Client: The target is a NifU C-terminal domain-containing protein from the Terrabacteria group, possibly just one domain of it.

Target sequence: MLLGMFEEPRIHRVEVSFVGTPPARRVERASGVSEVVIEGSTLRCLVCGSFQPFIEALGGHEVVDLTSVPVLSPARRTSPPVPRSGGDDDT

My starting 91-residue minibinder: PLLFLSIREIYLLIKYYLNEMGVDESEAEISIRAYRPRERERRRRGGILIIINIIFEDENGTRIEIEIIIYRDGTIRVRIFRRYRRRRRNQ

Here is the predicted structure of the unmutated complex.
Amino acid sequence: MLLGMFEEPRIHRVEVSFVGTPPARRVERASGVSEVVIEGSTLRCLVCGSFQPFIEALGGHEVVDLTSVPVLSPARRTSPPVPRSGGDDDT
Amino acid sequence: PLLFLSIREIYLLIKYYLNEMGVDESEAEISIRAYRPRERERRRRGGILIIINIIFEDENGTRIEIEIIIYRDGTIRVRIFRRYRRRRRNQ
Repeated sequence: MLLGMFEEPRIHRVEVSFVGTPPARRVERASGVSEVVIEGSTLRCLVCGSFQPFIEALGGHEVVDLTSVPVLSPARRTSPPVPRSGGDDDT
Repeated sequence: PLLFLSIREIYLLIKYYLNEMGVDESEAEISIRAYRPRERERRRRGGILIIINIIFEDENGTRIEIEIIIYRDGTIRVRIFRRYRRRRRNQ
């Protein structure tokens, strides 16, 4: 069961402000979205992987502001491989 | 309202520029701000409709910022800023 040890899901903390009521239910159903919180006209969540399902969930709603920030510091894409653990950890 | 400039269309525009830079969307910080026109307001911002900022680091650690401004008349202006690390002058 070899797993790519260089692959770690990128998670973004996303905050969206709307004109009117945020589409909380539709966003909660979107693939990769978790930890949805509504505060007035603002929706906050985590998005893992592609933003496409999250963006589709916003359809038909008027967005005022959107920010998306990586939860972990972006790694340089040329960062060297890290030769640690063989990728199959039997803890 | 911004019928032809839906959040989905803005997302596709962002992906276009990220692909041109060879950057995955998960590695970038994204900000979208929509400006609501009011008929009685003067157009102090020159008819700006949407401002998009995309921020990431290239393989040398240089901070790249892409600013996309979409105007109400459909004009799009794109600027790319390169912010070298703070020691670019003192090195």

What does the site look like?

Consultant: It includes a target helix bearing Phe51, Gln52, Ile55, Glu56 and Leu58, a strand from Val64 to Pro70, and nearby residues such as His12 and Val19. The binder's first helix lies against that helix, and its first strand pairs with that strand. All structures and effects on binding here are computed, not measured. Each trial is compared with the parent, the best design so far.

Client: What does Ala28Leu do?

Consultant: Computed binding goes down sharply. Binder Ala28, in the first strand, only grazes target His12, Ser68 and Pro70. With leucine, the complex cannot be placed reliably, which suggests there is little room for a larger side chain.

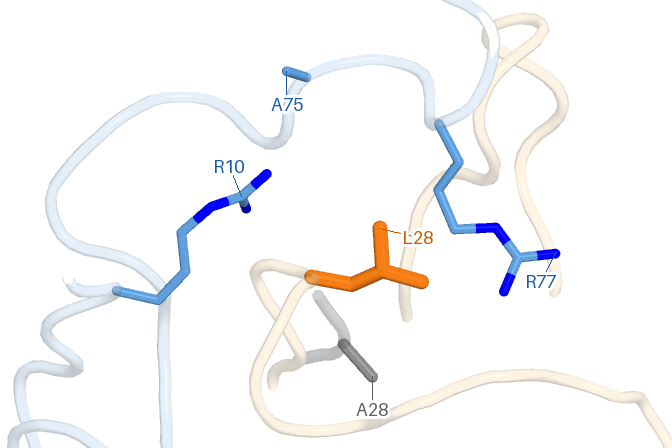
Ala28Leu on the parent's pose near target Arg10, Ala75 and Arg77, with the old side chain gray, the new one orange and target residues blue. In every panel, a dashed line is a polar contact in that particular model; the text follows the consensus of the predictions, so the two can differ.

Client: And Glu57Gln/Arg85Ala?

Consultant: Predicted binding is essentially unchanged. Binder Glu57, in the second strand, brushes target Arg76, while glutamine makes no lasting contact. Loop position 85 has none with either residue. Neither charge seems important.

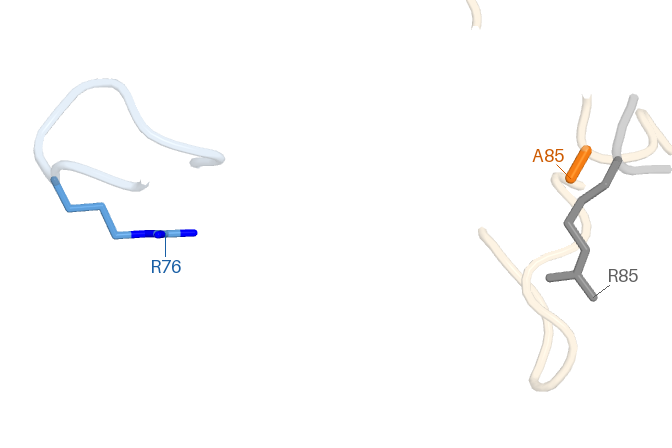
Arg85Ala, with target Arg76.

Client: How does Tyr11Lys fare?

Consultant: It is a large predicted loss. From the binder's first helix, Tyr11 rests against target Phe51, Gln52 and Ile55, and the lysine variant has no dependable pose. A flexible, charged chain is probably a poor substitute for a broad ring on this mostly hydrophobic patch.

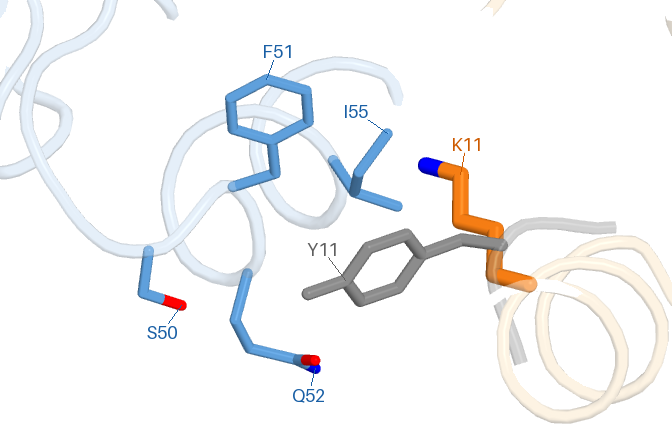
Tyr11Lys on the parent's pose, beside target Phe51, Gln52 and Ile55.

Client: What about Glu29Tyr?

Consultant: That variant is expected to be a much weaker binder. Glu29, in the binder's first strand, lies against target Val69. A ring might seem a good partner for valine, yet the docking becomes uncertain. Its bulk may disturb the strand pairing.

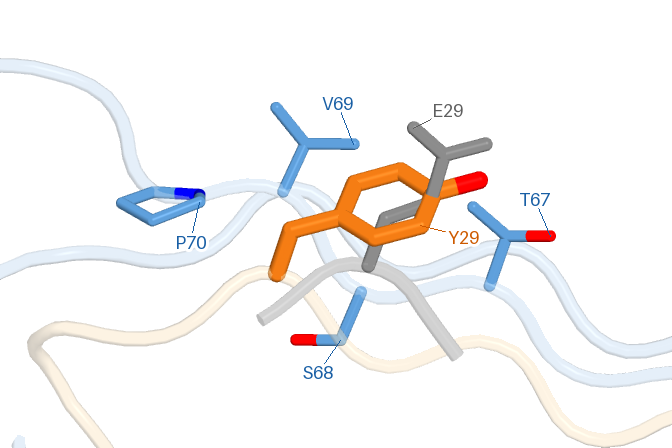
Glu29Tyr, with target Thr67 through Pro70.

Client: Gly22Glu/Ile30Ser/Glu59Gln?

Consultant: Computed binding falls steeply, and no convincing pose remains. In the parent, Ile30 forms a backbone hydrogen bond with target Ser68. Of the two loop residues, Gly22 has no persistent contact and Glu59 skims target Arg76. Serine could destabilize the strand, or losing glycine could strain its loop, but the trial cannot separate these effects.

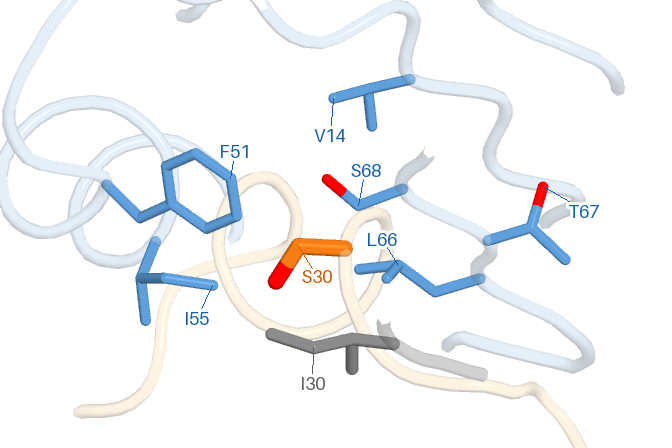
Ile30Ser on the parent's pose, near target Phe51, Leu66 and Ser68.

Client: What happens with Glu25Ala/Arg33Leu?

Consultant: A large predicted loss, with no trustworthy binding mode. Binder Glu25 reaches from a loop to hydrogen-bond with the backbone of target Phe51 and nestle against that residue. Arg33, in the first strand, only just reaches target Val64 and Asp65. Alanine cannot make that side-chain hydrogen bond, a plausible cause, though Arg33Leu may contribute.

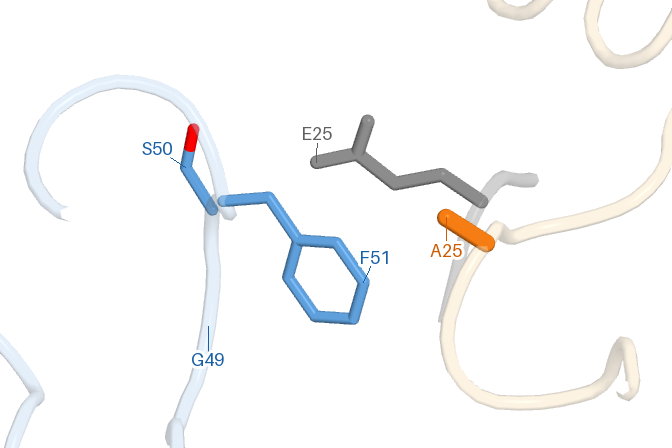
Glu25Ala on the parent's pose, beside target Gly49, Ser50 and Phe51.

Client: And Glu59Lys?

Consultant: Computed binding holds about level. Reversing this loop charge removes the faint contact with target Arg76, which apparently contributes little.

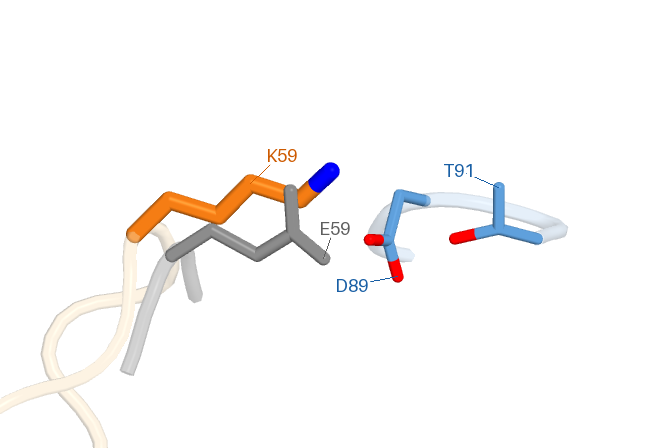
Glu59Lys, with the parent laid onto the new pose, near target Asp89 and Thr91.

Client: How about Ile7Phe/Glu25Leu/Glu59Leu?

Consultant: Expect a far weaker binder, whose placement is unresolved. Ile7, in the binder's first helix, sits against target Ile55 and Leu58, where phenylalanine may be too bulky. Leucine at 25 cannot supply the hydrogen bond to target Phe51. Either could matter, while position 59 is less suspect because it tolerates lysine.

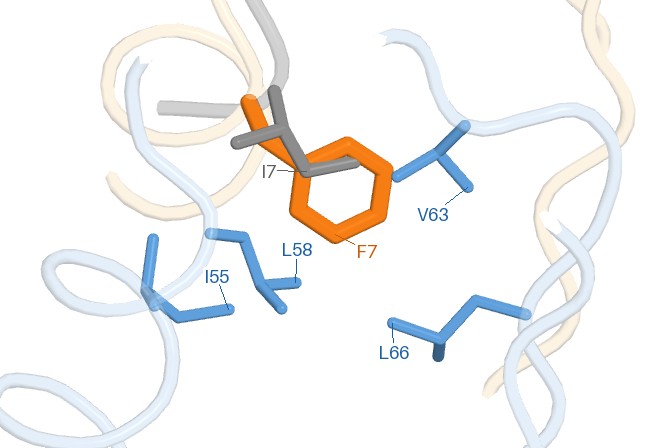
Ile7Phe, with target Ile55, Leu58, Val63 and Leu66.

Client: What does Arg8Glu do?

Consultant: There is no appreciable predicted change. Arg8, in the binder's first helix, forms a salt bridge with target Glu56, whereas glutamate leans on target Ile55. The new packing may compensate, or the bridge may be worth little, as is common for exposed charge pairs.

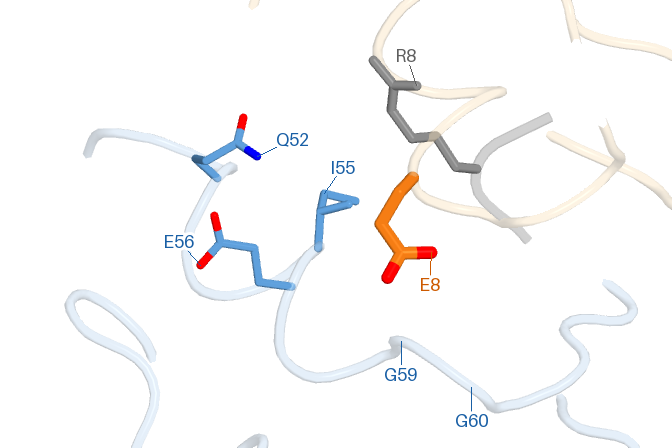
Arg8Glu, with target Gln52, Ile55 and Glu56.

Client: Gly22Trp/Val23Glu/Arg33Ile?

Consultant: Computed binding drops a long way, and the pose becomes unreliable. Binder loop residues Gly22 and Val23 have no regular target contact, and Arg33 only grazes target Val64 and Asp65, so the contacts explain little. A change in loop shape near binder Glu25 is one possibility.

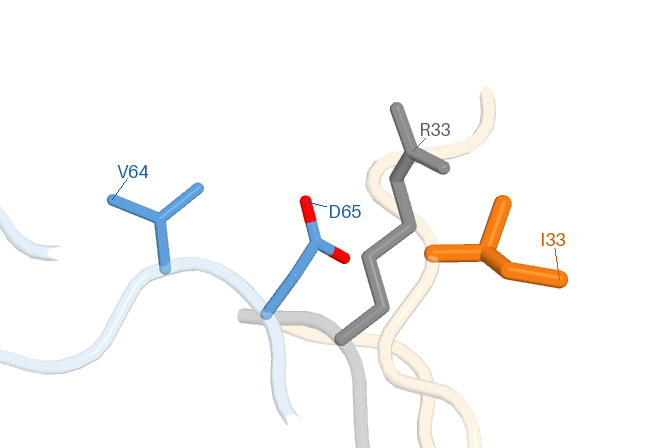
Arg33Ile on the parent's pose, beside target Val64 and Asp65.

Client: And Glu25Asp?

Consultant: It gives a clear predicted loss. Aspartate still lies against target Phe51, but the hydrogen bond to its backbone disappears. The charge is the same and the chain is one carbon shorter, so reach appears to matter. That also fits the losses in the variants carrying alanine or leucine here.

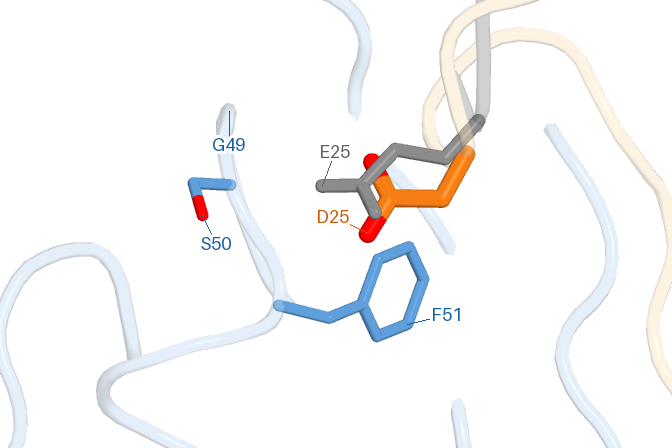
Glu25Asp, with target Gly49, Ser50 and Phe51.

Client: What about Ile50Val?

Consultant: Computed binding goes up, and this variant becomes the parent. Position 50, in the binder's second strand, holds no contact with the target before or after. Trimming one carbon may subtly alter the binder's own packing, but the contacts offer no explanation.

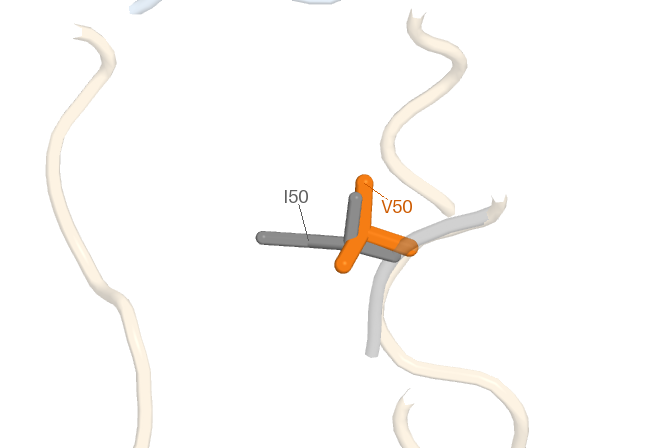
Ile50Val, with no target residue close enough to draw.

Client: How does Ile7Tyr/Ala28Leu fare?

Consultant: The predicted loss is large, leaving no credible pose. In this parent, Ile7 contacts target Ile55, Leu58 and Val63, and Ala28 brushes target His12 and Ser68. Ala28Leu alone is already very damaging in the starting design, so this says little about tyrosine at 7.

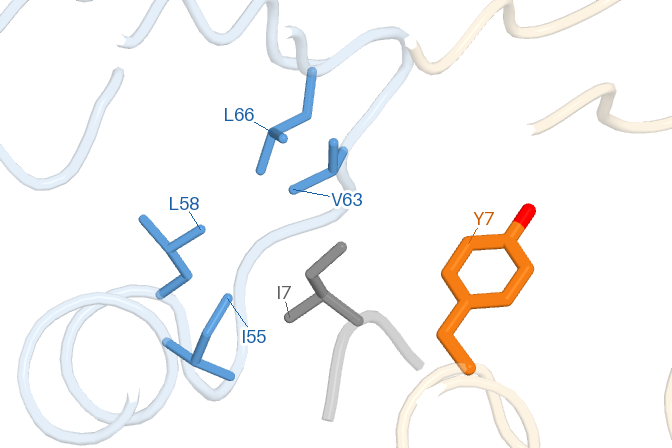
Ile7Tyr on the parent's pose, near target Ile55, Leu58, Val63 and Leu66.

Client: Leu3Tyr/Val50Thr?

Consultant: It is expected to bind about as well as the parent, which stays. Neither binder loop position 3 nor strand position 50 engages the target with either residue. Threonine resembles valine in shape, which may be why it is tolerated.

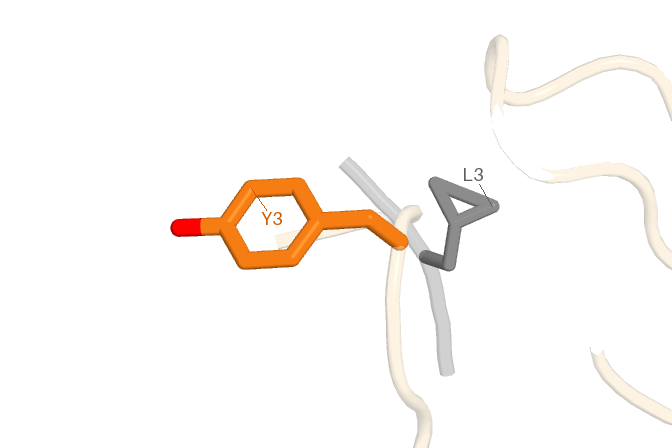
Leu3Tyr, with no target residue close enough to draw.

Client: What comes of Ile30Leu/Asp73Thr/Arg88Ala?

Consultant: A predicted gain, and all three mutations carry forward. Binder Leu30 keeps the backbone hydrogen bond to target Ser68 and now packs against that residue too, perhaps because leucine branches farther from the backbone. Loop positions 73 and 88 form no stable target contact either way. The pose also shifts, and the gain cannot be assigned to leucine alone.

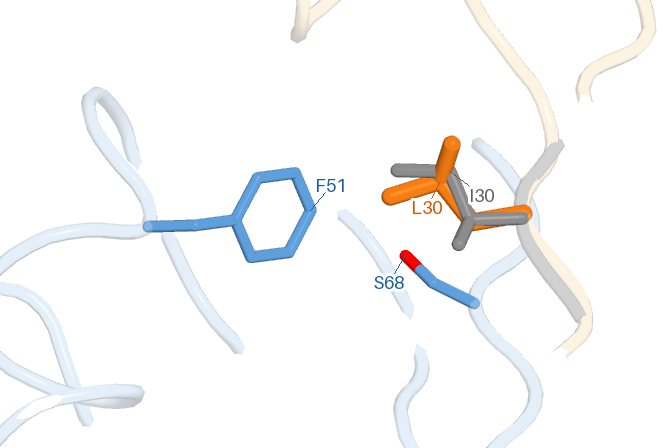
Ile30Leu, with the parent laid onto the new pose, beside target Phe51 and Ser68.

Client: And Leu5Met/Glu65Arg?

Consultant: This is expected to be a stronger binder, so it becomes the parent. Binder position 5, in a loop, and position 65, in the third strand, have no sustained target contact before or after. The pose moves again, suggesting an indirect effect that the contacts do not account for.

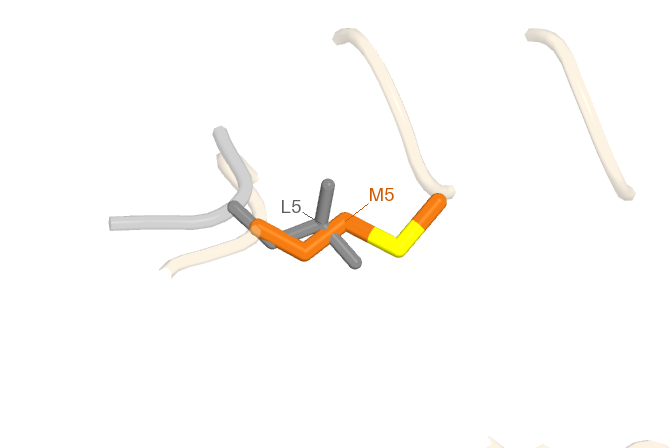
Leu5Met, with no target residue close enough to draw.

Client: What about Phe4Arg/Lys15Arg/Ala34Arg?

Consultant: Computed binding goes down. In the binder's opening loop, Phe4 rests on target Glu62, a contact arginine loses despite its complementary charge. Arg15, in the first helix, gains a glancing contact with target Gln52. Arg34 keeps alanine's backbone hydrogen bond to target Val64, packs against it, and adds a hydrogen bond to the backbone of target Val63. Losing Phe4 may outweigh these additions, though no mutation is isolated. More contacts need not mean better predicted binding.

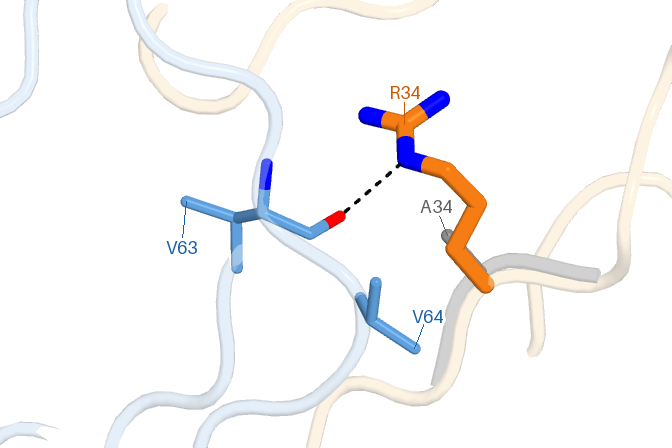
Ala34Arg, with the parent laid onto the new pose, beside target Val63 and Val64.

Client: Which design is best overall?

Consultant: The one carrying Leu5Met/Ile30Leu/Ile50Val/Glu65Arg/Asp73Thr/Arg88Ala. It is expected to be a much stronger binder than the starting design, and its interface is modelled with confidence.

Final sequence: PLLFMSIREIYLLIKYYLNEMGVDESEAELSIRAYRPRERERRRRGGILVIINIIFEDENGTRIRIEIIIYRTGTIRVRIFRRYRRRARNQ

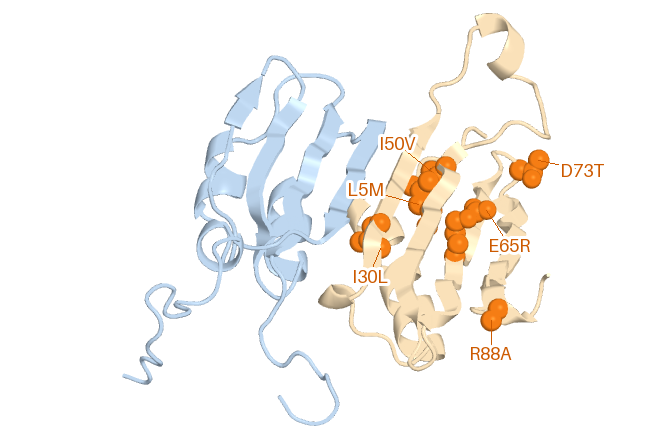
The final complex, with the target pale blue, the binder pale orange and side chains that differ from the start as orange spheres.

Client: So what does this target want from a binder?

Consultant: The predictions favor a paired strand, with the backbone of binder positions 30, 32 and 34 bonding to target Ser68, Leu66 and Val64. Leucine at 30 and isoleucine at 32 add hydrophobic packing. Alongside it, they favor an aromatic residue at 11 against target Phe51, Gln52 and Ile55, and glutamate at 25, long enough to reach the Phe51 backbone.

The best design also keeps aliphatic Ile7 against target Ile55, Leu58 and Val63, and Phe4 on target Glu62, though neither position is tested alone. Binder Ser26 and Arg36 contact target His12 and Val19, respectively, and are untested. Charge at binder positions 8 and 59 appears negotiable, and positions away from the interface can still help.

The predictions argue against bulk at 28, tyrosine at 29, lysine at 11 and a shorter side chain at 25. They also suggest caution with Gly22 and Arg33, which are replaced only in combinations with large predicted losses.